# Mutational analysis of a minibinder against N-(5'-phosphoribosyl)anthranilate isomerase

The target was N-(5'-phosphoribosyl)anthranilate isomerase from Flavobacteriaceae.

Target sequence: MNQVKVCGLKYKENIQELTSLPIDYMGFIFYPSSKRYAGNLDTTLLSDIPSTIKKVGVFVNAKLSEIQDIVTLYCLDYIQLHGAETVEDCNYFYQQNIPIIKAFAITDTFDFKQTAPYEKYCSLFVFDTACKQYGGSGKSFDWTILQSYNGKTPFLLSGGLGLQNIKEALKITHKQLIGFDLNSQLETEIALKDCKQIQTITNIIKHETL

Starting binder sequence: QRIYNDNFDKGEVYRLIDKFLYENMDKISDSEDDPKVKEFMEELVERFGLSPKMRARFLSLLLL

Computed backbone of the complex, before any changes:
Amino acid sequence: MNQVKVCGLKYKENIQELTSLPIDYMGFIFYPSSKRYAGNLDTTLLSDIPSTIKKVGVFVNAKLSEIQDIVTLYCLDYIQLHGAETVEDCNYFYQQNIPIIKAFAITDTFDFKQTAPYEKYCSLFVFDTACKQYGGSGKSFDWTILQSYNGKTPFLLSGGLGLQNIKEALKITHKQLIGFDLNSQLETEIALKDCKQIQTITNIIKHETL
Amino acid sequence: QRIYNDNFDKGEVYRLIDKFLYENMDKISDSEDDPKVKEFMEELVERFGLSPKMRARFLSLLLL
Repeated sequence: MNQVKVCGLKYKENIQELTSLPIDYMGFIFYPSSKRYAGNLDTTLLSDIPSTIKKVGVFVNAKLSEIQDIVTLYCLDYIQLHGAETVEDCNYFYQQNIPIIKAFAITDTFDFKQTAPYEKYCSLFVFDTACKQYGGSGKSFDWTILQSYNGKTPFLLSGGLGLQNIKEALKITHKQLIGFDLNSQLETEIALKDCKQIQTITNIIKHETL
Repeated sequence: QRIYNDNFDKGEVYRLIDKFLYENMDKISDSEDDPKVKEFMEELVERFGLSPKMRARFLSLLLL
């Protein structure tokens, strides 16, 4: 029922090991300034990923032609637009039948009406709650703001999710919440995924009910 | 009431983010509480009058 996305994959060993897990998406960051930049990966490595796992290219304000080239080069299934990309940028890729995820950085005062123009063009949203409203890394984001989202487009919850808070995140009830996006909290060092912890959290997400 | 300036040069902020990351990525943690990250974000907010929405967007990029 719940979907699992593992984002920020940069290393061959992580990608190969994770294909044995029941994850739904692998995220590859093509933002050159990211510590998790994936642009040096061998294209044959991504073509070997089973079709049950969707490949998501994550971009930040990249040129539209560059996004198209990378989609073709790596055979991506989705693009994730994580920057200031506009509805018009989404329309450009929509007309090419490229599935789109649009990410929004969520604050405690976020106005979800701003998501409405994107719904026609986007298959999925990512609601990124990484920006702590309390200024402390040990404090959980107050996810009650998500109840203000009345749109029809399903979303993945993102931002600081790990073993320490996933059970609390699983208590969220929202008809458009379809899964969780995992990244930095499940690493042994920057960009190197801890595949044992990812297996553990994936089992929790896929097998626990509230 | 707080007045924000969303007419700032967004391209300039993105270039500053890219420069900051290039110079510091091996020296900062994945936390908004990292002293360098915090100082940089405070500078951006003050210099450009960033709304909470724009602050969250730019911080998300630093942690990506």

The structures and binding effects reported here, however plausible, were computed rather than measured.

## Helix 1 and the following loop

The first variant changed binder Lys10 to Gln and Met25 to Lys. Lys10, in helix 1, had no lasting contact with the target, while Met25, in the loop, rested against target Lys35. The predicted effect was a tighter hold, and this variant became the baseline. Gln10 grazed target Ala84, and Lys25 kept the contact with target Lys35. These small differences did not explain the gain or assign it to either mutation.

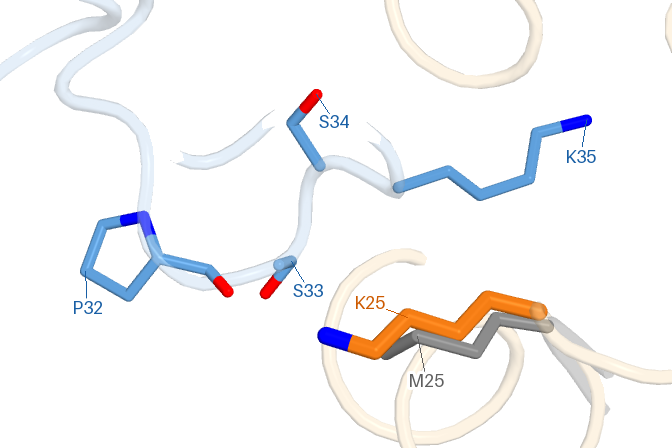
Met25 to Lys beside target Pro32, Ser33, Ser34 and Lys35, with the old side chain gray, the new one orange and target residues blue. Dashes in these pictures mark polar contacts in a single prediction; the text counts only contacts that most of the models share.

Binder Val13, a helix 1 residue without a steady target partner, was mutated to Leu. The computed consequence was stronger binding, and Leu13 joined the baseline. It made no steady contact either, but binder Tyr14 now lay against target Gly83 and Ala84, and binder Asp18 gained a backbone hydrogen bond with target Ser33, while some loop contacts disappeared. The larger side chain may have acted indirectly by adjusting how helix 1 sat.

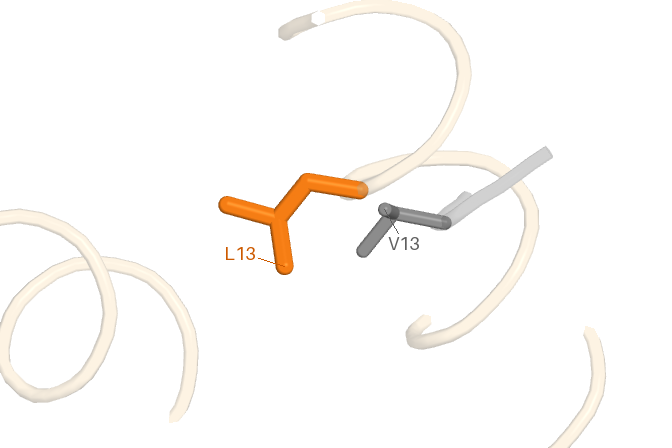
Val13 to Leu, with no target residue near enough to show.

## Helix 3 and the N-terminus

In binder helix 3, Ala56 to Gln and Leu61 to His replaced residues that lay against target Cys131 and Val60, respectively. Carrying both, the binder was predicted to be weaker than the baseline, and the pair was dropped. Gln56 reached target Thr107 and hydrogen-bonded to the backbone of target Ala130, while His61 stayed on Val60. Hydrogen bonds from binder Asp18 to target Ser33 and from binder Arg55 to target Cys131 were lost, suggesting that the more polar pair disturbed the fit of both helices.

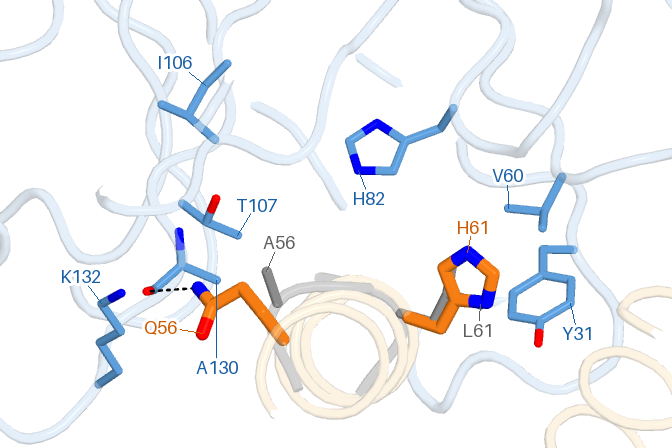
Ala56 to Gln and Leu61 to His, with target Val60, Thr107 and Ala130 among the residues shown.

Binder Arg2, near the N-terminus and without steady target contact, was changed to Lys. In short, binding was predicted to stay about the same, and the baseline was kept. Lys2 also found no partner, consistent with a conservative exchange outside the interface.

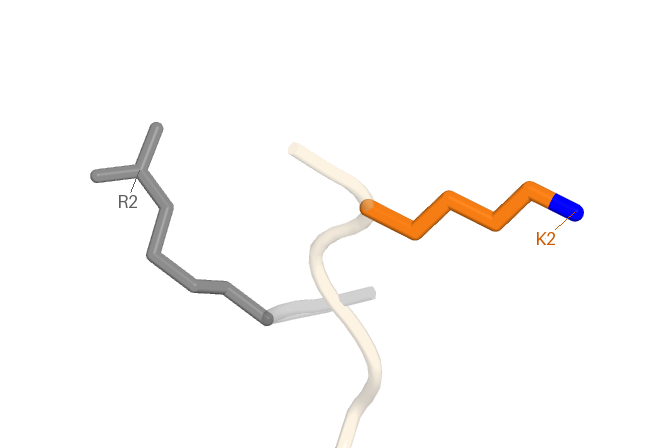
Arg2 to Lys, with the old binder superposed on the new pose and no target residue in range.

## Contacts around target residues 31 to 36

Asp18 to Ile and Leu21 to Tyr were combined in binder helix 1. Asp18 had hydrogen-bonded to target Tyr31 and Ser33, which Leu21 only brushed. With these mutations the modelled complex weakened greatly, and neither was retained. No reliable binding geometry emerged. Ile cannot reproduce the hydrogen bonds of a carboxylate, and Tyr may have crowded the target loop, but the two effects were not separated.

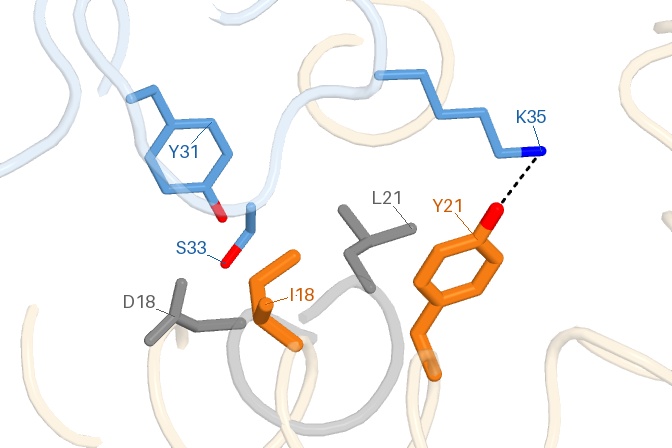
Asp18 to Ile and Leu21 to Tyr near target Tyr31, Ser33 and Lys35.

The next variant changed binder Lys25 to Asp and the C-terminal Leu64 to Ser. Lys25 had hydrogen-bonded to the backbone of target Pro32 and touched target Ser33. Leu64 had nestled among target Ile29, Val58 and His82, with a backbone hydrogen bond to target Ser34. The predicted hold was far looser, and the baseline stood. The binder could not be placed with confidence. Ser was plausibly too small and polar for this largely hydrophobic pocket, although the charge reversal at position 25 may have contributed.

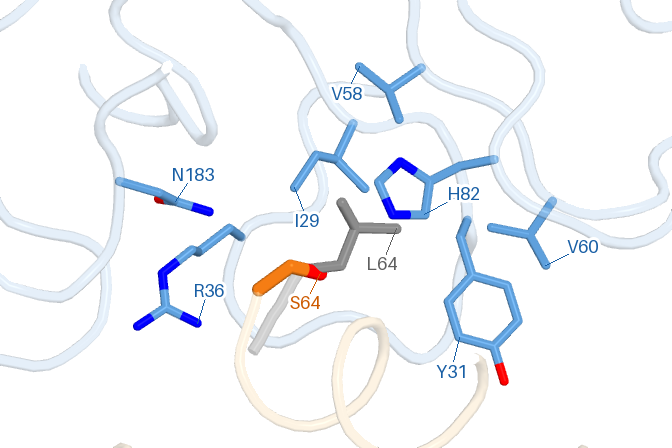
Leu64 to Ser amid target Ile29, Val58, Val60 and His82.

Binder Ser31 to Asp was paired with Leu63 to Phe. Ser31, in the loop, had no regular partner, whereas Leu63, in helix 3, leaned on target Tyr134 and made backbone hydrogen bonds to target Arg36 and Asn183. With this pair, the binder was expected to bind much like the baseline, which remained in place. Asp31 stayed unengaged, and Phe63 met target Ala130 instead of Tyr134. The backbone bonds survived, which may explain the tolerance.

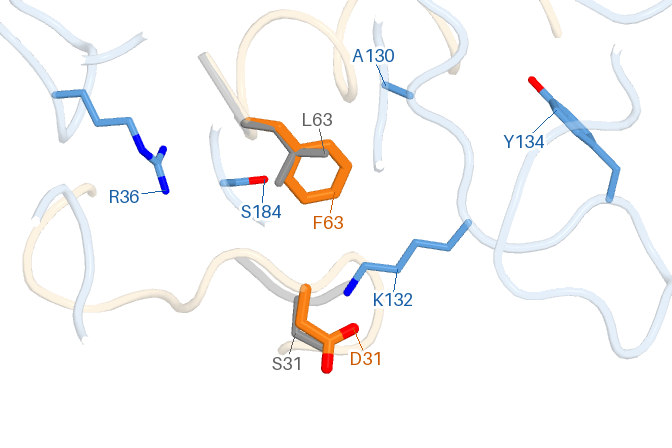
Leu63 to Phe and Ser31 to Asp, with target Arg36, Ala130 and Tyr134.

Binder Asp30 to Ile was tested with Leu64 to Gln. Asp30, in the loop, had formed salt bridges with target Lys35 and Arg36, despite lying near the like-charged target Glu187, and Leu64 had occupied its pocket. The prediction, briefly, was much worse binding, and the variant was discarded. It yielded no dependable structure of the complex. Removing a complementary charge and putting an amide in a hydrophobic site could each have been costly.

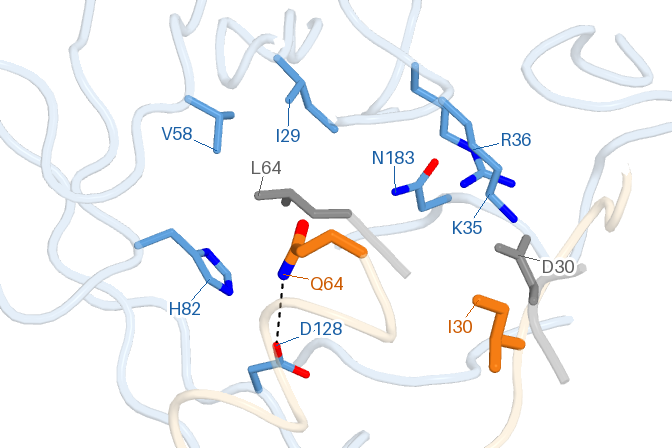
Leu64 to Gln and Asp30 to Ile, with target Ile29, Lys35, Arg36, Val58 and His82.

## The C-terminal pocket and flanking helices

Binder Leu64 to Lys alone altered the residue held by target Ile29, Val58 and His82. Owing to this mutation, the predicted complex weakened sharply, and Leu was kept. No bound arrangement could be trusted. This variant isolated position 64 as critical in the predictions, probably because burying a charged amine among nonpolar side chains is unfavorable.

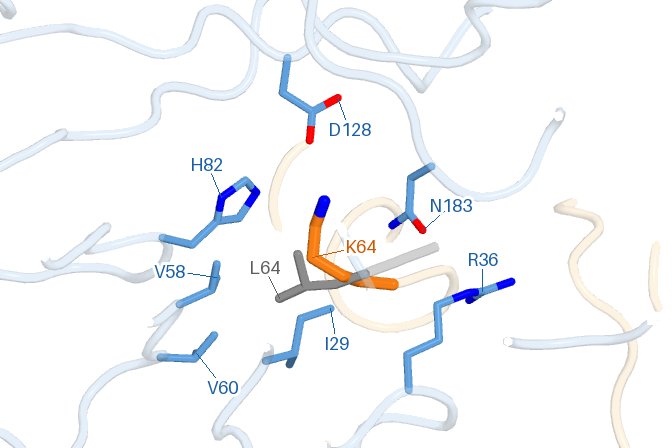
Leu64 to Lys near target Ile29, Val58, His82 and Asp128.

Binder Leu21 to Asp and Leu62 to Glu placed acids in helices 1 and 3. Leu21 had lightly touched target Tyr31 and Ser33, and Leu62 had skimmed target Lys35 and Arg36. The computed hold became much looser, so both leucines stayed. The binder's placement was uncertain, and the faint original contacts did not explain so large a loss. One or both leucines may have supported the binder's own fold.

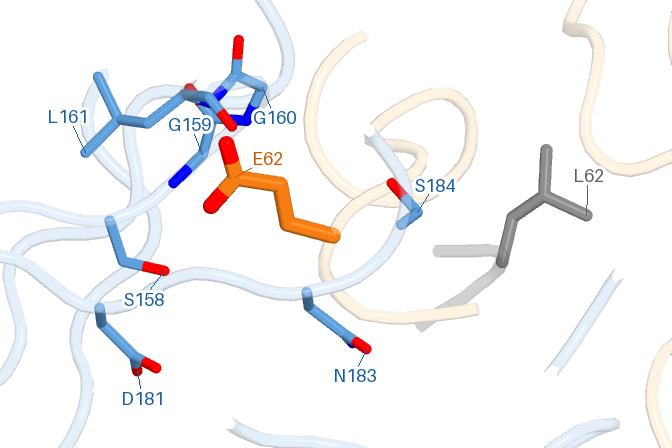
Leu62 to Glu, superposed on the earlier design's pose, near target Gly159, Asp181, Asn183 and Ser184.

Binder Tyr22, which lay against target Pro32 and Ser33 from helix 1, was mutated to Phe. The predicted consequence was preserved binding, and the baseline did not change. Phe22 made the same contacts, suggesting that the hydroxyl added little.

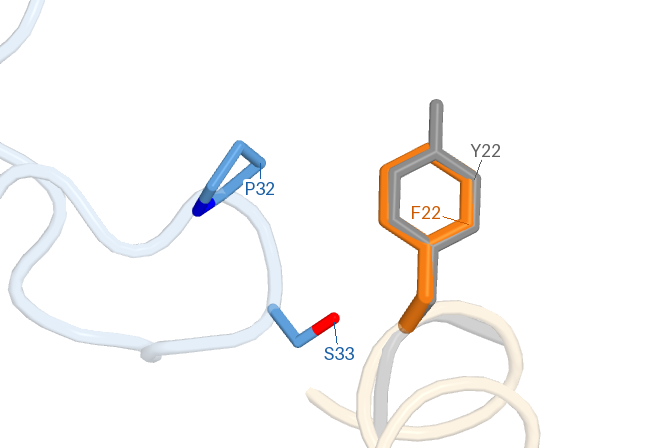
Tyr22 to Phe beside target Pro32 and Ser33.

Binder Arg57 to Glu reversed a charge in helix 3 at a position in marginal contact with target Ala105. Carrying Glu57, the binder was predicted to be about equal to the baseline, and the mutation was not adopted. The marginal contact persisted, and neither side chain formed a salt bridge with the target, so charge appeared unimportant here.

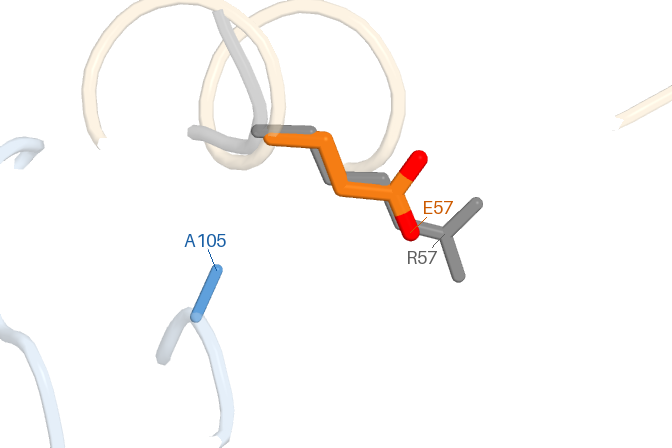
Arg57 to Glu next to target Ala105.

## The surface around target Val60 and Lys35

Binder Leu61 to Phe and Leu64 to Gly changed the residues resting on target Val60 and in the adjacent pocket. Put simply, far worse binding was predicted, and the variant was set aside. It had no well-defined binding mode. Gly leaves no side chain to fill the pocket, a likely cause, though a penalty from Phe61 could not be excluded.

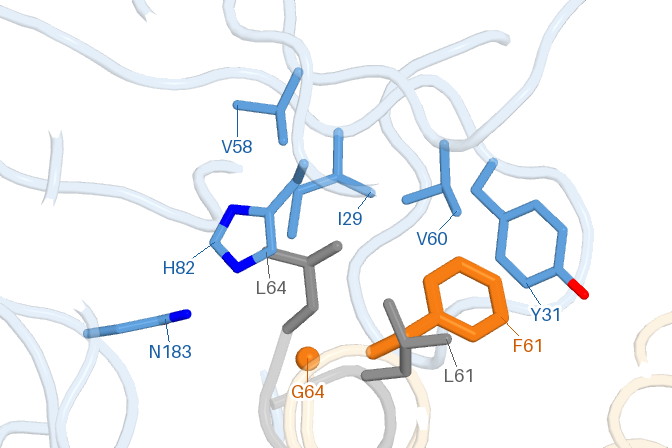
Leu64 to Gly and Leu61 to Phe, with target Ile29, Val58, Val60 and His82.

Binder Ile28 to Trp was combined with Leu61 to Glu. Ile28, in the loop, had just reached target Lys35 and Ile190, while Leu61 had covered target Val60. With this pair the modelled complex weakened greatly, and the baseline was retained. Trp28 settled against Lys35 and Glu61 remained on Val60, but binder Tyr14 left target Gly83 and Ala84, and binder Asp18 lost its hydrogen bond to target Tyr31. As with His61, a polar group on valine was a plausible liability, although neither was tested alone.

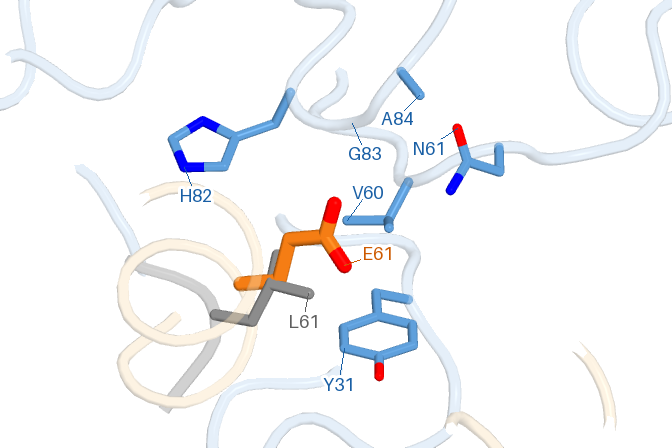
Leu61 to Glu near target Tyr31, Val60, Gly83 and Ala84.

Binder Asp30 to Glu and Leu64 to Tyr enlarged both the acid that bridged target Lys35 and Arg36 and the pocket residue. The expected effect was a looser hold, and neither mutation was kept. Glu30 retained a salt bridge only with Arg36. Tyr64 kept the pocket contacts and hydrogen-bonded to target Lys5, Gln80 and Asp181, but binder Leu63 lost its backbone bonds to target Arg36 and Asn183. The new interactions apparently did not repay those displaced.

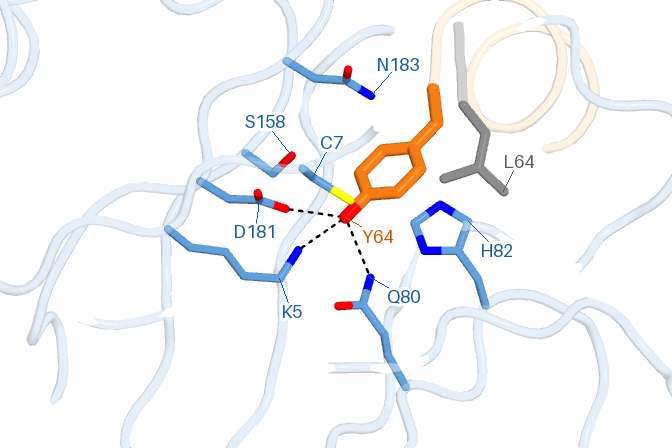
Leu64 to Tyr among target Lys5, Cys7, Gln80, His82 and Asp181.

Binder Asp33 to Asn, at a loop position lacking steady contact, accompanied Leu64 to Phe in the pocket lined by target Ile29, Val58 and His82. The modelled consequence was weakened binding, and the baseline again stood. Asn33 remained unengaged, while Phe64 kept the pocket contacts, reached target Val60 and added backbone hydrogen bonding to target Arg36. The contacts did not explain the loss. A rigid ring may fit less well than Leu, or Asn33 may have altered the loop.

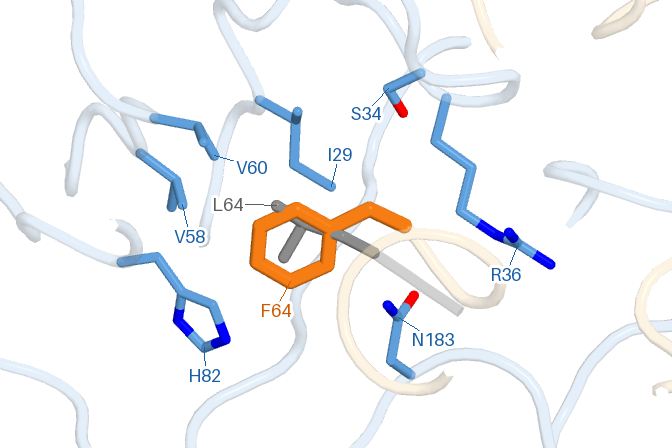
Leu64 to Phe with target Ile29, Arg36, Val58, Val60 and His82.

## The two ends of helix 3

Binder Pro52 to Arg was combined with Leu63 to Phe. Pro52 had only grazed target Thr107, and Leu63 had rested on target Tyr134. Carrying both, the binder was predicted to be stronger than the baseline and replaced it. Arg52 lay along target Thr107 and Thr109 and formed a salt bridge with target Asp108. Phe63 met target Ala130 and preserved its backbone bonds, while binder Arg55 engaged target Lys132 and Tyr134. Because Phe63 had been neutral alongside Asp31, the new charge pair was the likelier source of the gain, but Arg52 was never tested alone.

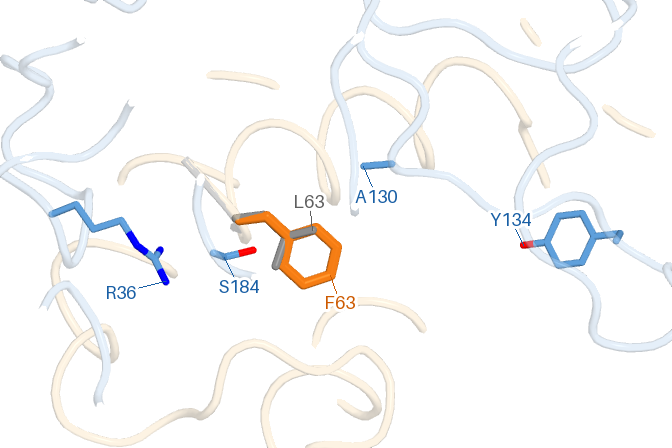
Leu63 to Phe beside target Arg36, Ala130, Tyr134 and Ser184.

## The interface as a whole

The best design carried Lys10 to Gln, Val13 to Leu, Met25 to Lys, Pro52 to Arg and Leu63 to Phe. It was predicted to bind far better than the starting binder, with a confidently modelled interface.

Final binder sequence: QRIYNDNFDQGELYRLIDKFLYENKDKISDSEDDPKVKEFMEELVERFGLSRKMRARFLSLLFL

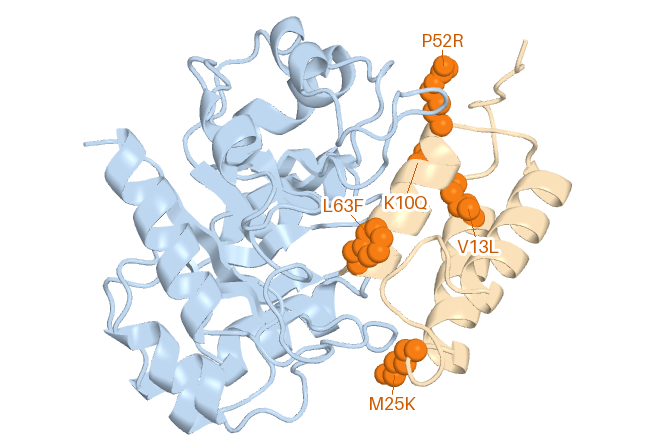
The final complex, with the target pale blue, the binder pale orange and side chains that differ from the start as orange spheres.

The predictions favored an aliphatic anchor at the binder's C-terminus, with Leu64 among target Ile29, Val58 and His82, and Leu61 on target Val60. Around it, the best design kept short polar side chains: Asp18 at target Tyr31 and Ser33, Asp30 at target Lys35 and Arg36, and the unvaried Ser60, hydrogen-bonded to target His82 and Asp128. Leu13 was favored without touching the target, and Arg52 opposite target Asp108 probably helped. Binder positions 2, 22, 57 and 63 tolerated the replacements tried.

The predictions argued most directly against Lys at binder position 64, and variants with small, polar or aromatic residues there also lost ground. On the evidence of paired mutations only, they disfavored polar residues at binder position 61, acids at 21 and 62, and replacement of Asp18 or Asp30. Throughout, preserving the leucine anchor and its surrounding polar bonds appeared to matter more than adding contacts.